Antibody Fv against an HxlR-family regulator: design notes

The target is a transcriptional regulator of the HxlR family from Bacillota; the sequence used may be one domain of it.

Target sequence: MGKIKTSYICSLGLTIDLIGGKWKLVILWYLIDNTKRFTELRRLIPTITQKILTEQLRELEVSHIISRKVYPTVPPKVEYSLTSYGESLIPIINSLCDWTESYAEENNITL

Starting antibody Fv, heavy and light chains, each numbered sequentially: VH: QVQLQQSGAELVRPGTSVKISCKASGYTQTSPQIGWVKQRPGHGLEWIGDIYIDVPETNYNEKFKGKATLTADTSSSTAYMQLSSLTSEDSAVYFCATGFHRAKYWGQGTTLTVSS VL: DIQMTQSSSSFSVSLGDRTTITCKASEDIYYSFAWFQQKPGNAPRLLISGATFLRTGVPSRFSGSGSGKDYTLSITSLQTEDVATYYCQQYNRRSLTFGGGTKLEIK

In silico complex, binder last:
Amino acid sequence: MGKIKTSYICSLGLTIDLIGGKWKLVILWYLIDNTKRFTELRRLIPTITQKILTEQLRELEVSHIISRKVYPTVPPKVEYSLTSYGESLIPIINSLCDWTESYAEENNITL
Amino acid sequence: QVQLQQSGAELVRPGTSVKISCKASGYTQTSPQIGWVKQRPGHGLEWIGDIYIDVPETNYNEKFKGKATLTADTSSSTAYMQLSSLTSEDSAVYFCATGFHRAKYWGQGTTLTVSS
Amino acid sequence: DIQMTQSSSSFSVSLGDRTTITCKASEDIYYSFAWFQQKPGNAPRLLISGATFLRTGVPSRFSGSGSGKDYTLSITSLQTEDVATYYCQQYNRRSLTFGGGTKLEIK
């Protein structure tokens, strides 16, 4: 369960609880392109453990930023995608990436 | 530096298929994403689709579903685009590029001519 | 799909002059926007991303601006090497789209 409170001192405190940490923005960035299965996210983010990815996806789902869809196939197909809330973050994530790429170029950081 | 090297020009007959390659090198990422772009004289640039080389996850422009098939060979770091049922409308220069959008690195282009 | 419109297909401009190229999106794209330069026989070259971020190696006479649906590429003190076709691109959606291009010519 995420740490979403009923009140915050500033909006960035809520932002950190919703999408902060090492993993959530990276997961969301990969979901901009299309829907993904759990195993695809694991391969795209090879440093994340299965336990951590499960926890991060659940927190994002509980916050209504992503949705989980189960298709009735054998075996069941499970996909993750952005909700309308999650889609509203796309320009924000793009802007962070664009700013960070500029920063990296100025500071000789290989991305 | 990232480099993208595409296969050479193709002259083919209508109704056939062609496969264009894009070899990626010099990257530090574990799964480079390769996008494909079509350019016809007078028609500008059209995004076709993209693929992650190490995770063969694809995304297609709806206009190119059924026309283009994207594949990759992880061991050779090479992306492929197959174009099927060729017509004169498919005559164009085809580029591969790094990423999905705002690509920094581009291949040199592959000219495809479909001629009877 | 978001349509990207470059209303002018070509401009003729004098050396040393300032020129602007415009691009209009069919809906708000919130700075998910890039400019490319392409010379004949070459691949496109990324000039600006995020509407305003000038990429490394691009001369400082180039700049980008805009918001919402309306975006502008500005070139001050036009040089001969700036003769090219300029394309805009939006990436606010999965199916990204390009403008039709604006060819810049010297008078």

Every structure and every outcome below was computed from predicted complexes, not measured at the bench.

Step 1. The mutation was N to L at position 92 of the light chain, in CDR-L3. In the parent, N92 only grazed the target's I90 and P91. The change was predicted to be tolerated, leaving the design about level with the parent, which was kept. L92 packed against the target's P91. A greasy side chain suits proline, but one small contact here probably adds little by itself.

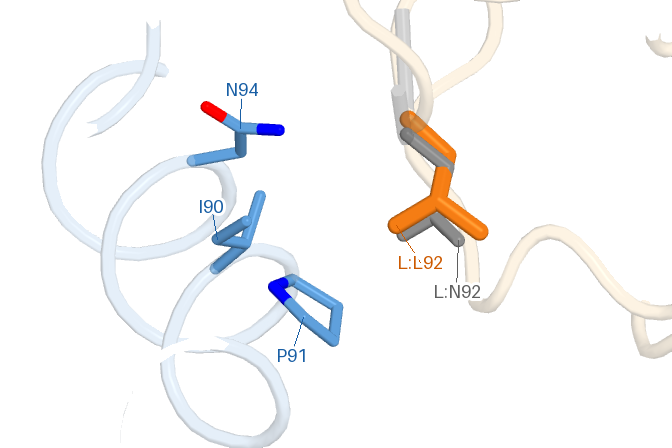
Light N92L beside the target's I90, P91 and N94, with the old side chain in gray, the new one in orange and the target in blue. These views use one predicted model apiece and draw its polar contacts as dashes; a bond that most other predictions lack is treated as absent in the text.

Step 2. Two light-chain mutations were made together: G to L at position 50 (CDR-L2) and R to S at position 94 (CDR-L3). The backbone of G50 had hydrogen-bonded to the target's D98, while the side chain of R94 had hydrogen-bonded to the backbone of I32 and packed on I32, D33 and N34. The pair was computed to be highly unfavorable, and the parent stayed. The model could not place the variant reliably, so its contacts explain nothing. The added bulk at G50 may be to blame, but the pair does not separate the two effects.

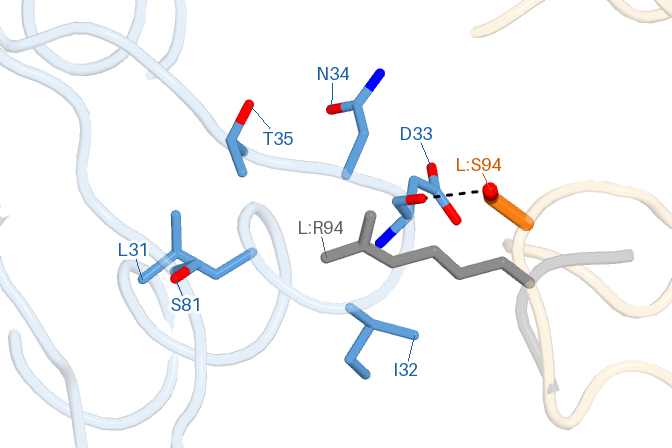
Light R94S, with the target's L31, I32, D33, N34, T35 and S81.

Step 3. Three mutations came together: Y to F at position 52 and T to S at position 58, both in heavy CDR-H2, and Y to G at position 30 in light CDR-L1. Heavy Y52 had packed on the target's Y30 and L44 and hydrogen-bonded to D33; the backbone of heavy T58 had hydrogen-bonded to N34; light Y30 had packed on P91. The modelled interface neither improved nor deteriorated noticeably, and the parent was retained. F52 packed on W29, Y30, K36 and L44, S58 only brushed N34, G30 had no steady contact, and heavy T30 gained packing on P46. Keeping an aromatic ring at position 52 may have offset the lost hydroxyl.

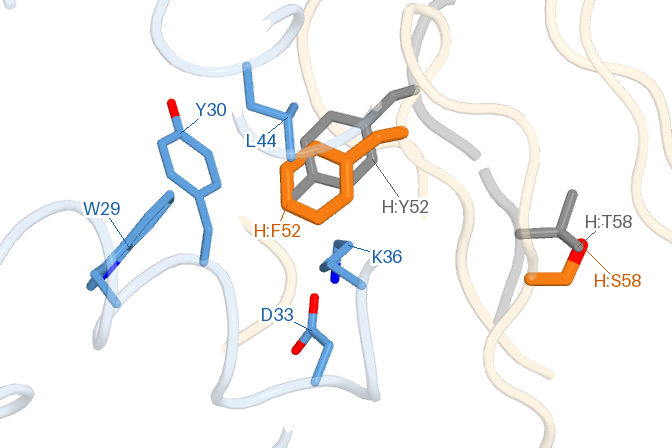
Heavy Y52F and T58S, with the target's W29, Y30, D33, K36 and L44.

Step 4. Three heavy-chain mutations were combined: T to P at position 30 and Q to K at position 33, in CDR-H1, and V to I at position 55, in CDR-H2. T30 had lightly touched the target's P46, Q33 had hydrogen-bonded to D33, and V55 had packed on R43 and L44. The modelled interface improved, and all three mutations were carried into a new parent. K33 formed a salt bridge with D33, I55 kept its neighbors, and P30 lay near L44 with little contact. Pairing a positive charge with D33 is a plausible gain, though the three were never separated.

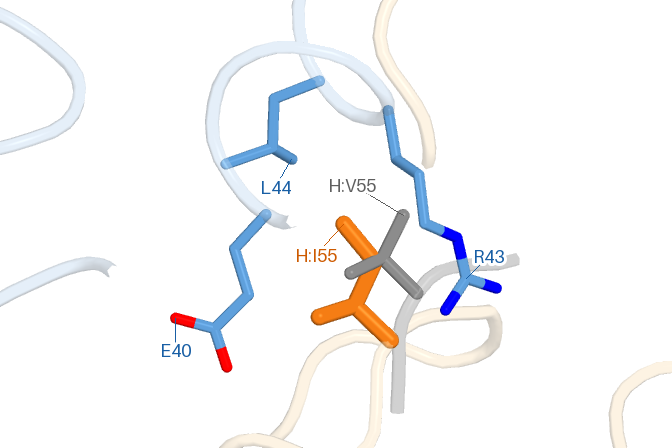
Heavy V55I, with the target's E40, R43 and L44.

Step 5. The mutations were F to R at position 100 of the heavy chain (CDR-H3), and Y to W at position 30 (CDR-L1) and R to F at position 55 (CDR-L2) of the light chain. Heavy F100 had packed on the target's D33, light Y30 on P91, and light R55 had formed salt bridges with E101 and E105. This variant was expected to be a weaker binder than the parent, which was kept. R100 still packed on D33, W30 made only slight contact with S95, and F55 packed on E105 without any salt bridge. Losing a positive charge beside two acids probably hurt, although three changes were mixed.

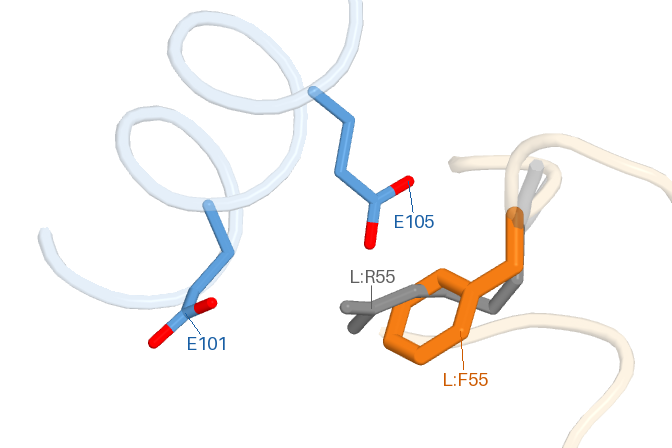
Light R55F, with the target's E101 and E105.

Step 6. F became Y at position 53 of the light chain, in CDR-L2. F53 had packed on the target's D98, W99 and S102. The mutation was predicted to be tolerated, with no real change from the parent, which remained in place. Y53 packed on the same three residues. The shared aromatic ring likely accounts for the contact, and the extra hydroxyl gained no listed partner.

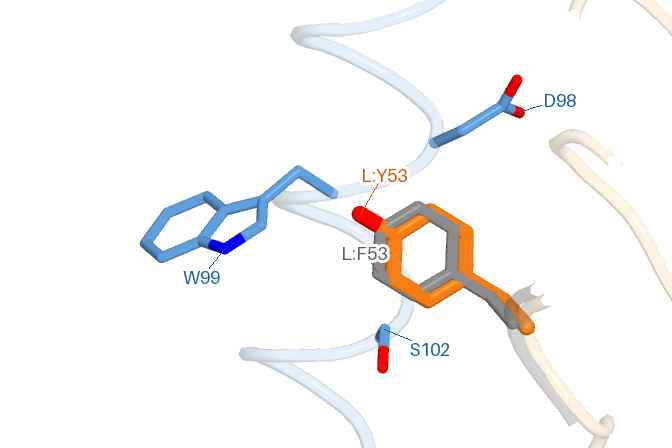
Light F53Y, with the target's D98, W99 and S102.

Step 7. Y to V at position 52 of the heavy chain (CDR-H2) was joined by S to R at position 49 of the light chain, a framework residue. Heavy Y52 had packed on the target's Y30 and L44, and light S49 had just touched D98. Together they were predicted to be damaging, so the parent was kept. V52 held no steady contact. R49 packed on D98 and E101, hydrogen-bonded to the backbone of E101 and formed salt bridges with E101 and E105, while light R55 lost its own salt bridges to those acids. Heavy F100 gained packing on W29. The new arginine seems to have replaced R55's charge pairing more than added to it.

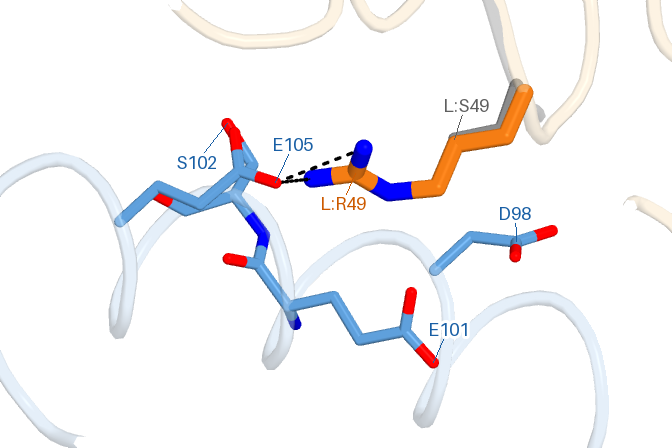
Light S49R, with the target's D98, E101, S102 and E105.

Step 8. D was changed to Y at position 54 of the heavy chain, in CDR-H2, where it had made only faint contact with the target's R43. The result was computed to be neither favorable nor unfavorable, and the parent stood. Y54 found no steady contact, while neighboring E57 gained packing on N34. The side chain at 54 appears to sit at the margin of the interface.

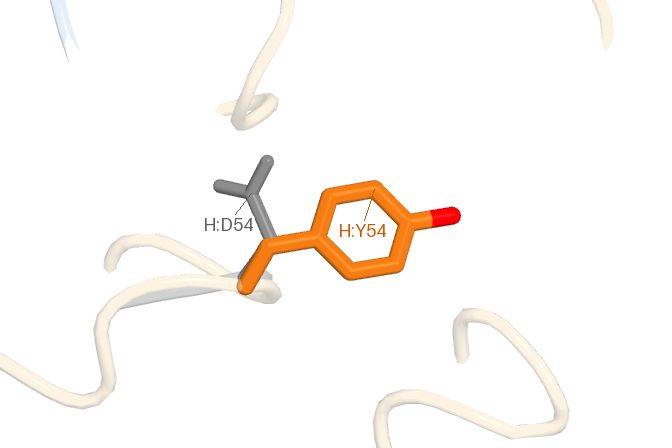
Heavy D54Y, with no target residue close enough to be drawn.

Step 9. T was changed to S at position 28 of the heavy chain, in CDR-H1. T28 had lightly touched the target's L111. The mutation was expected neither to help nor to hurt, and the parent was unchanged. S28 made the same light touch, as might be expected from two small hydroxyl side chains.

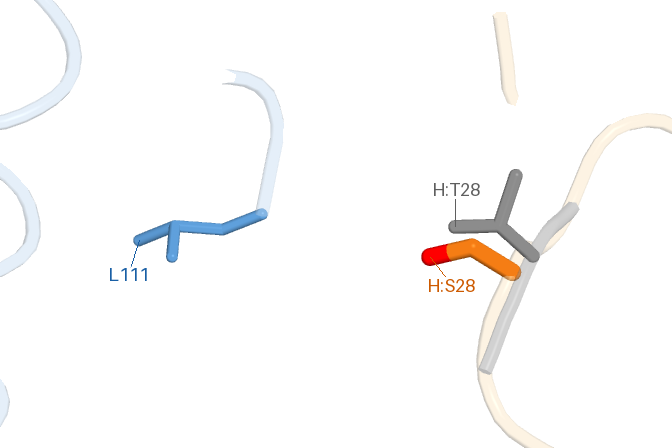
Heavy T28S, with the target's L111.

Step 10. Two light-chain mutations were paired: S to R at position 32 (CDR-L1) and F to W at position 53 (CDR-L2). S32 had hydrogen-bonded to the target's N94, and F53 had packed on D98, W99 and S102. The pair was predicted to be severely damaging; the parent was retained. No trustworthy placement emerged for either new residue, so the contacts offer no explanation. Both replacements are larger, and crowding is one possibility, but the culprit cannot be singled out.

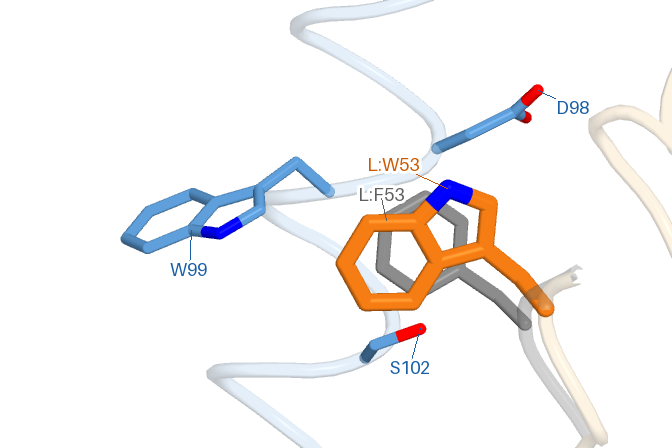
Light F53W, with the target's D98, W99 and S102.

Step 11. The light chain took S to F at position 49 (framework) and R to L at position 94 (CDR-L3). S49 had barely met the target's D98, and R94 had packed on D33. The modelled interface held about level, and the parent was kept. F49 packed on D98, E101, S102 and E105, and L94 still packed on D33. Heavy F100 gained packing on W29 and heavy K104 a salt bridge with E101, but heavy R102 lost packing on D98, light G50 its backbone hydrogen bond to D98, and light R55 its salt bridge with E101. Gains and losses may simply have balanced.

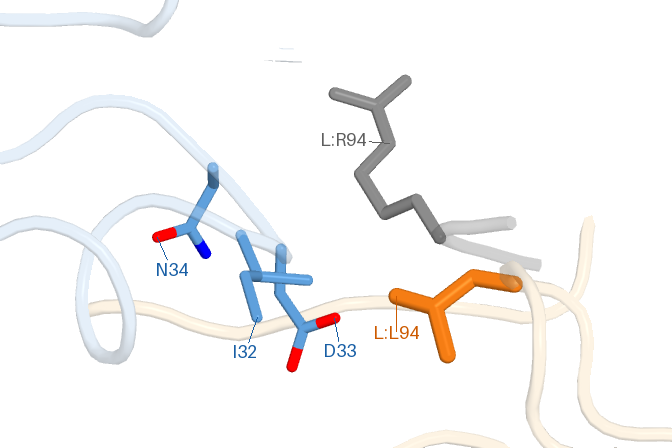
Light R94L, with the target's I32, D33 and N34.

Step 12. I to L at position 55 and E to G at position 57, both in heavy CDR-H2, were combined with F to R at position 53 of light CDR-L2. Heavy I55 had packed on the target's R43 and L44; heavy E57 had packed on K36 but lay near the like-charged E40; light F53 had packed on D98, W99 and S102. The set was predicted to be tolerated, roughly equal to the parent, which stayed. L55 packed on E40, R43 and L44, G57 had no steady contact, and R53 kept D98 and W99. Light T56 lost packing on E105. Removing E57 relieved a charge clash but also gave up its packing, which may explain the small net effect.

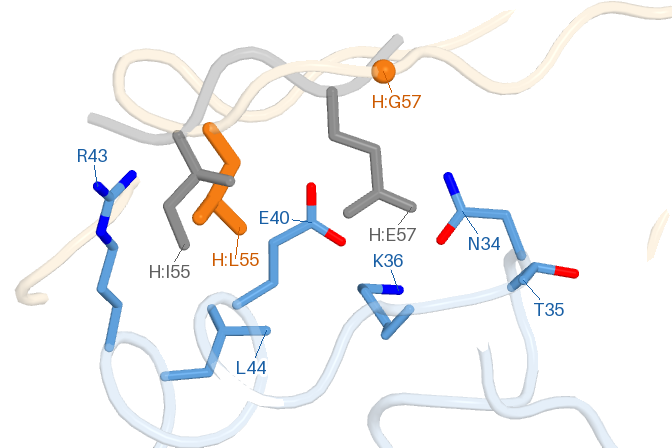
Heavy I55L and E57G, with the target's N34, T35, K36, E40, R43 and L44.

Step 13. K was replaced by N at position 104 of the heavy chain, in CDR-H3. K104 had formed a salt bridge with the target's E105. Even so, the change was predicted to be tolerated at about the parent's level, and the parent was kept. N104 made no steady contact; heavy R102 packed on E101 instead of D98. Light R55 also pairs with E105, so this lysine may be partly redundant.

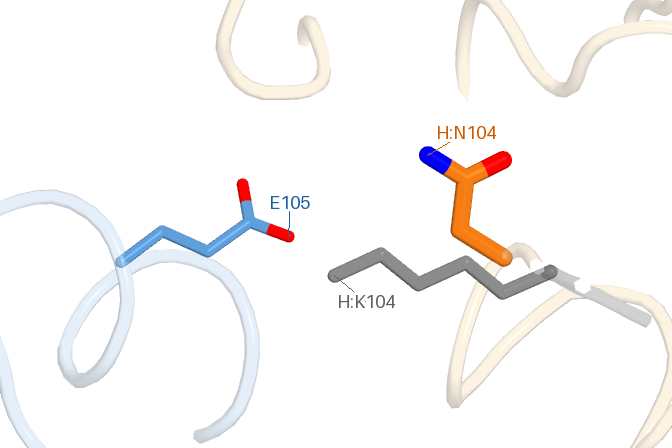
Heavy K104N, with the target's E105.

Step 14. Two light-chain mutations were made: G to D at position 50 (CDR-L2) and N to Q at position 92 (CDR-L3). The backbone of G50 had hydrogen-bonded to the target's D98, and N92 had grazed I90, P91 and N94. The double mutant was expected to be a far weaker binder, and the parent remained. Neither new side chain was placed dependably. An acid at 50 would bring negative charge, as well as bulk, toward D98, a possible reason that remains unisolated.

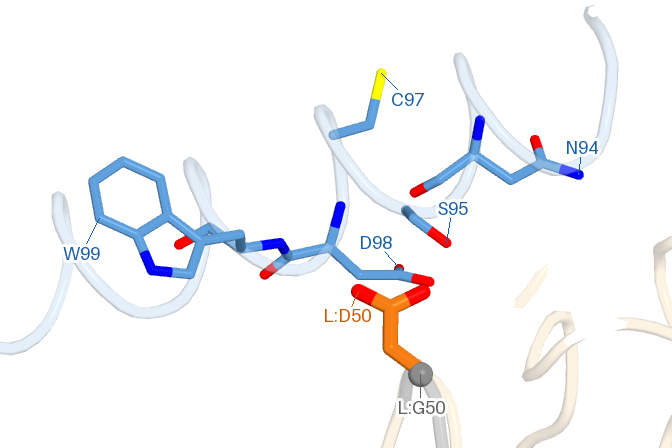
Light G50D, the variant laid onto the earlier design's pose, with the target's N94, S95, C97, D98 and W99.

Step 15. S to F at position 32 (CDR-L1) and T to M at position 56 (CDR-L2) were introduced in the light chain. S32 had hydrogen-bonded to the target's N94. T56 had packed on E105 and hydrogen-bonded to it through both backbone and side chain. The modelled interface deteriorated sharply, and the parent was kept. F32 packed on P91, N94 and S95; M56 kept its packing and backbone bond but not the side-chain bond. Heavy I55 gained K36 and heavy F100 gained W29, while light Y30 lost P91, light G50 lost its bond to D98, and light Y91 lost packing on N94. The larger F32 probably disturbed its neighbors, though M56 may share the blame.

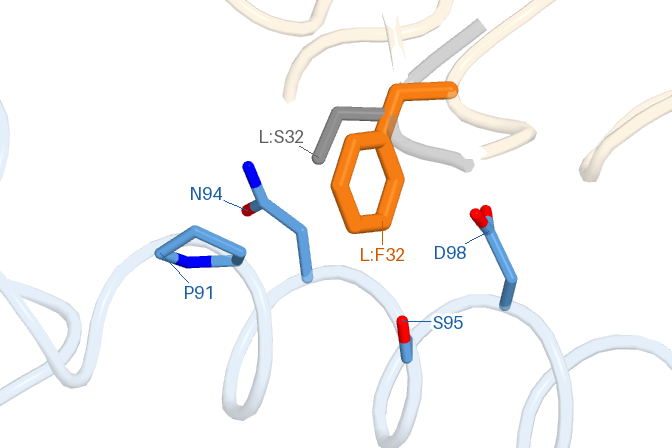
Light S32F, with the target's P91, N94, S95 and D98.

Step 16. F became Y at position 100 of the heavy chain, in CDR-H3. F100 had packed on the target's D33. The mutation was computed to be neutral, and the parent was retained. Y100 packed on D33 as before, so the added hydroxyl seems to have brought no useful new partner.

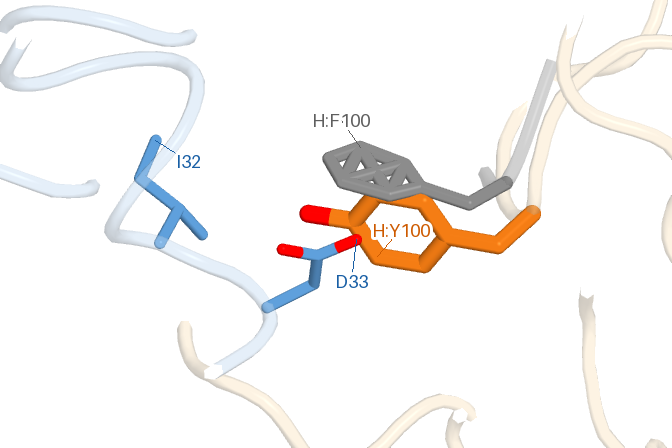
Heavy F100Y, with the target's I32 and D33.

Step 17. F to H at position 100 of the heavy chain (CDR-H3) was paired with N to L at position 92 of the light chain (CDR-L3). F100 had packed on the target's D33, and N92 had only skimmed I90, P91 and N94. The pair was predicted to be strongly advantageous, and both mutations entered a new parent. H100 packed on L111 and L92 on P91. The unmutated heavy H101 now packed on N94 and C97 and hydrogen-bonded to D98, while heavy R102 lost its packing on D98 and its salt bridges with D98 and E101. N92L alone had been neutral in the starting design, so H100 may matter more, but it was not tested alone.

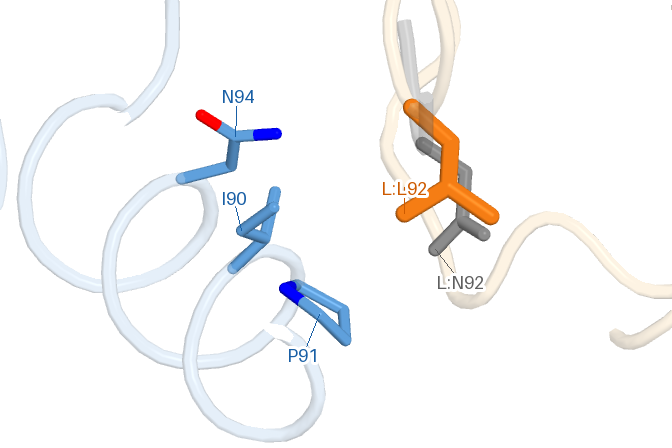
Light N92L, with the target's I90, P91 and N94.

Step 18. E was changed to Q at position 57 of the heavy chain, in CDR-H2. E57 had hydrogen-bonded to the target's N34 while lying near the like-charged E40. The modelled interface improved again, and the mutation was carried forward. Q57 packed on N34 and K36 and hydrogen-bonded to K36 and to the backbone of T35. Heavy Y52 and I55 also gained packing on K36, while light R94 lost packing on N34. A neutral amide likely avoids repulsion from E40 while keeping the ability to hydrogen-bond; here the credit belongs to a single mutation.

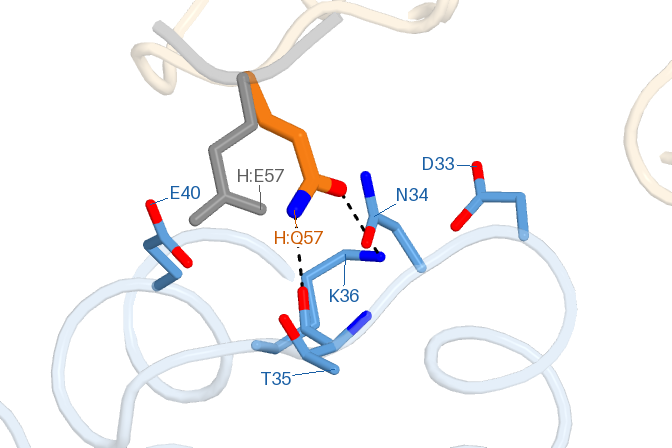
Heavy E57Q, with the target's D33, N34, T35, K36 and E40.

The design from step 18 was the overall best, and it was predicted to be a far stronger binder than the starting antibody. It carries heavy T30P, Q33K, V55I, E57Q and F100H, with light N92L.

Final antibody Fv, heavy and light chains: VH: QVQLQQSGAELVRPGTSVKISCKASGYTQPSPKIGWVKQRPGHGLEWIGDIYIDIPQTNYNEKFKGKATLTADTSSSTAYMQLSSLTSEDSAVYFCATGHHRAKYWGQGTTLTVSS VL: DIQMTQSSSSFSVSLGDRTTITCKASEDIYYSFAWFQQKPGNAPRLLISGATFLRTGVPSRFSGSGSGKDYTLSITSLQTEDVATYYCQQYLRRSLTFGGGTKLEIK

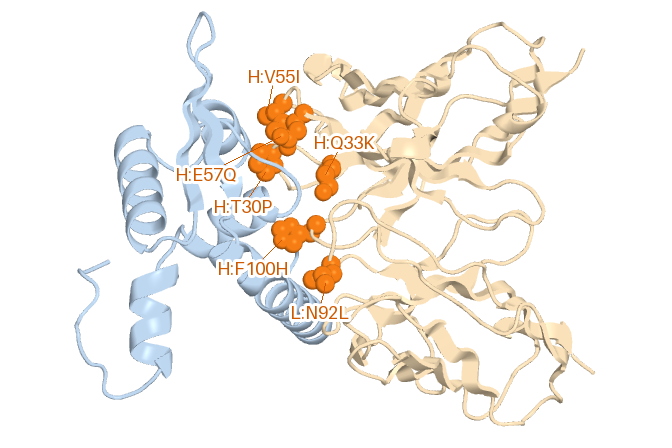
The whole final complex, target pale blue and binder pale orange, with the side chains that differ from the start as orange spheres.

What this target wants from a binder

On the heavy chain, the predictions favor a neutral, hydrogen-bonding side chain at 57, where Q reaches N34, T35 and K36 without facing E40 with a like charge. They also favor K at 33 opposite the target's D33, and a branched aliphatic residue at 55 against R43 and L44, though K33 and I55 arrived together. An aromatic ring looks sensible at 52: F was tolerated within a group, while V appeared in a damaging pair. At 100, H is favored alongside light L92; Y was merely tolerated, and R belonged to a weaker set.

On the light chain, the predictions favor leaving G50 and S32 small. Both replacements tried at each position fell in severely damaging pairs, so the warning is consistent but not isolated. R55 suits the acidic E101 and E105, and T56 adds hydrogen bonds to E105. F53 offers aromatic packing on W99, with Y an apparent equal.

The things to avoid are bulk at light 50 and 32, negative charge facing E40, and giving up light R55's positive charge without a replacement. Extra contacts are not enough by themselves: several variants gained them and were still predicted to be no better. Heavy 28, 54 and 104 tolerated their single changes and seem to offer less leverage.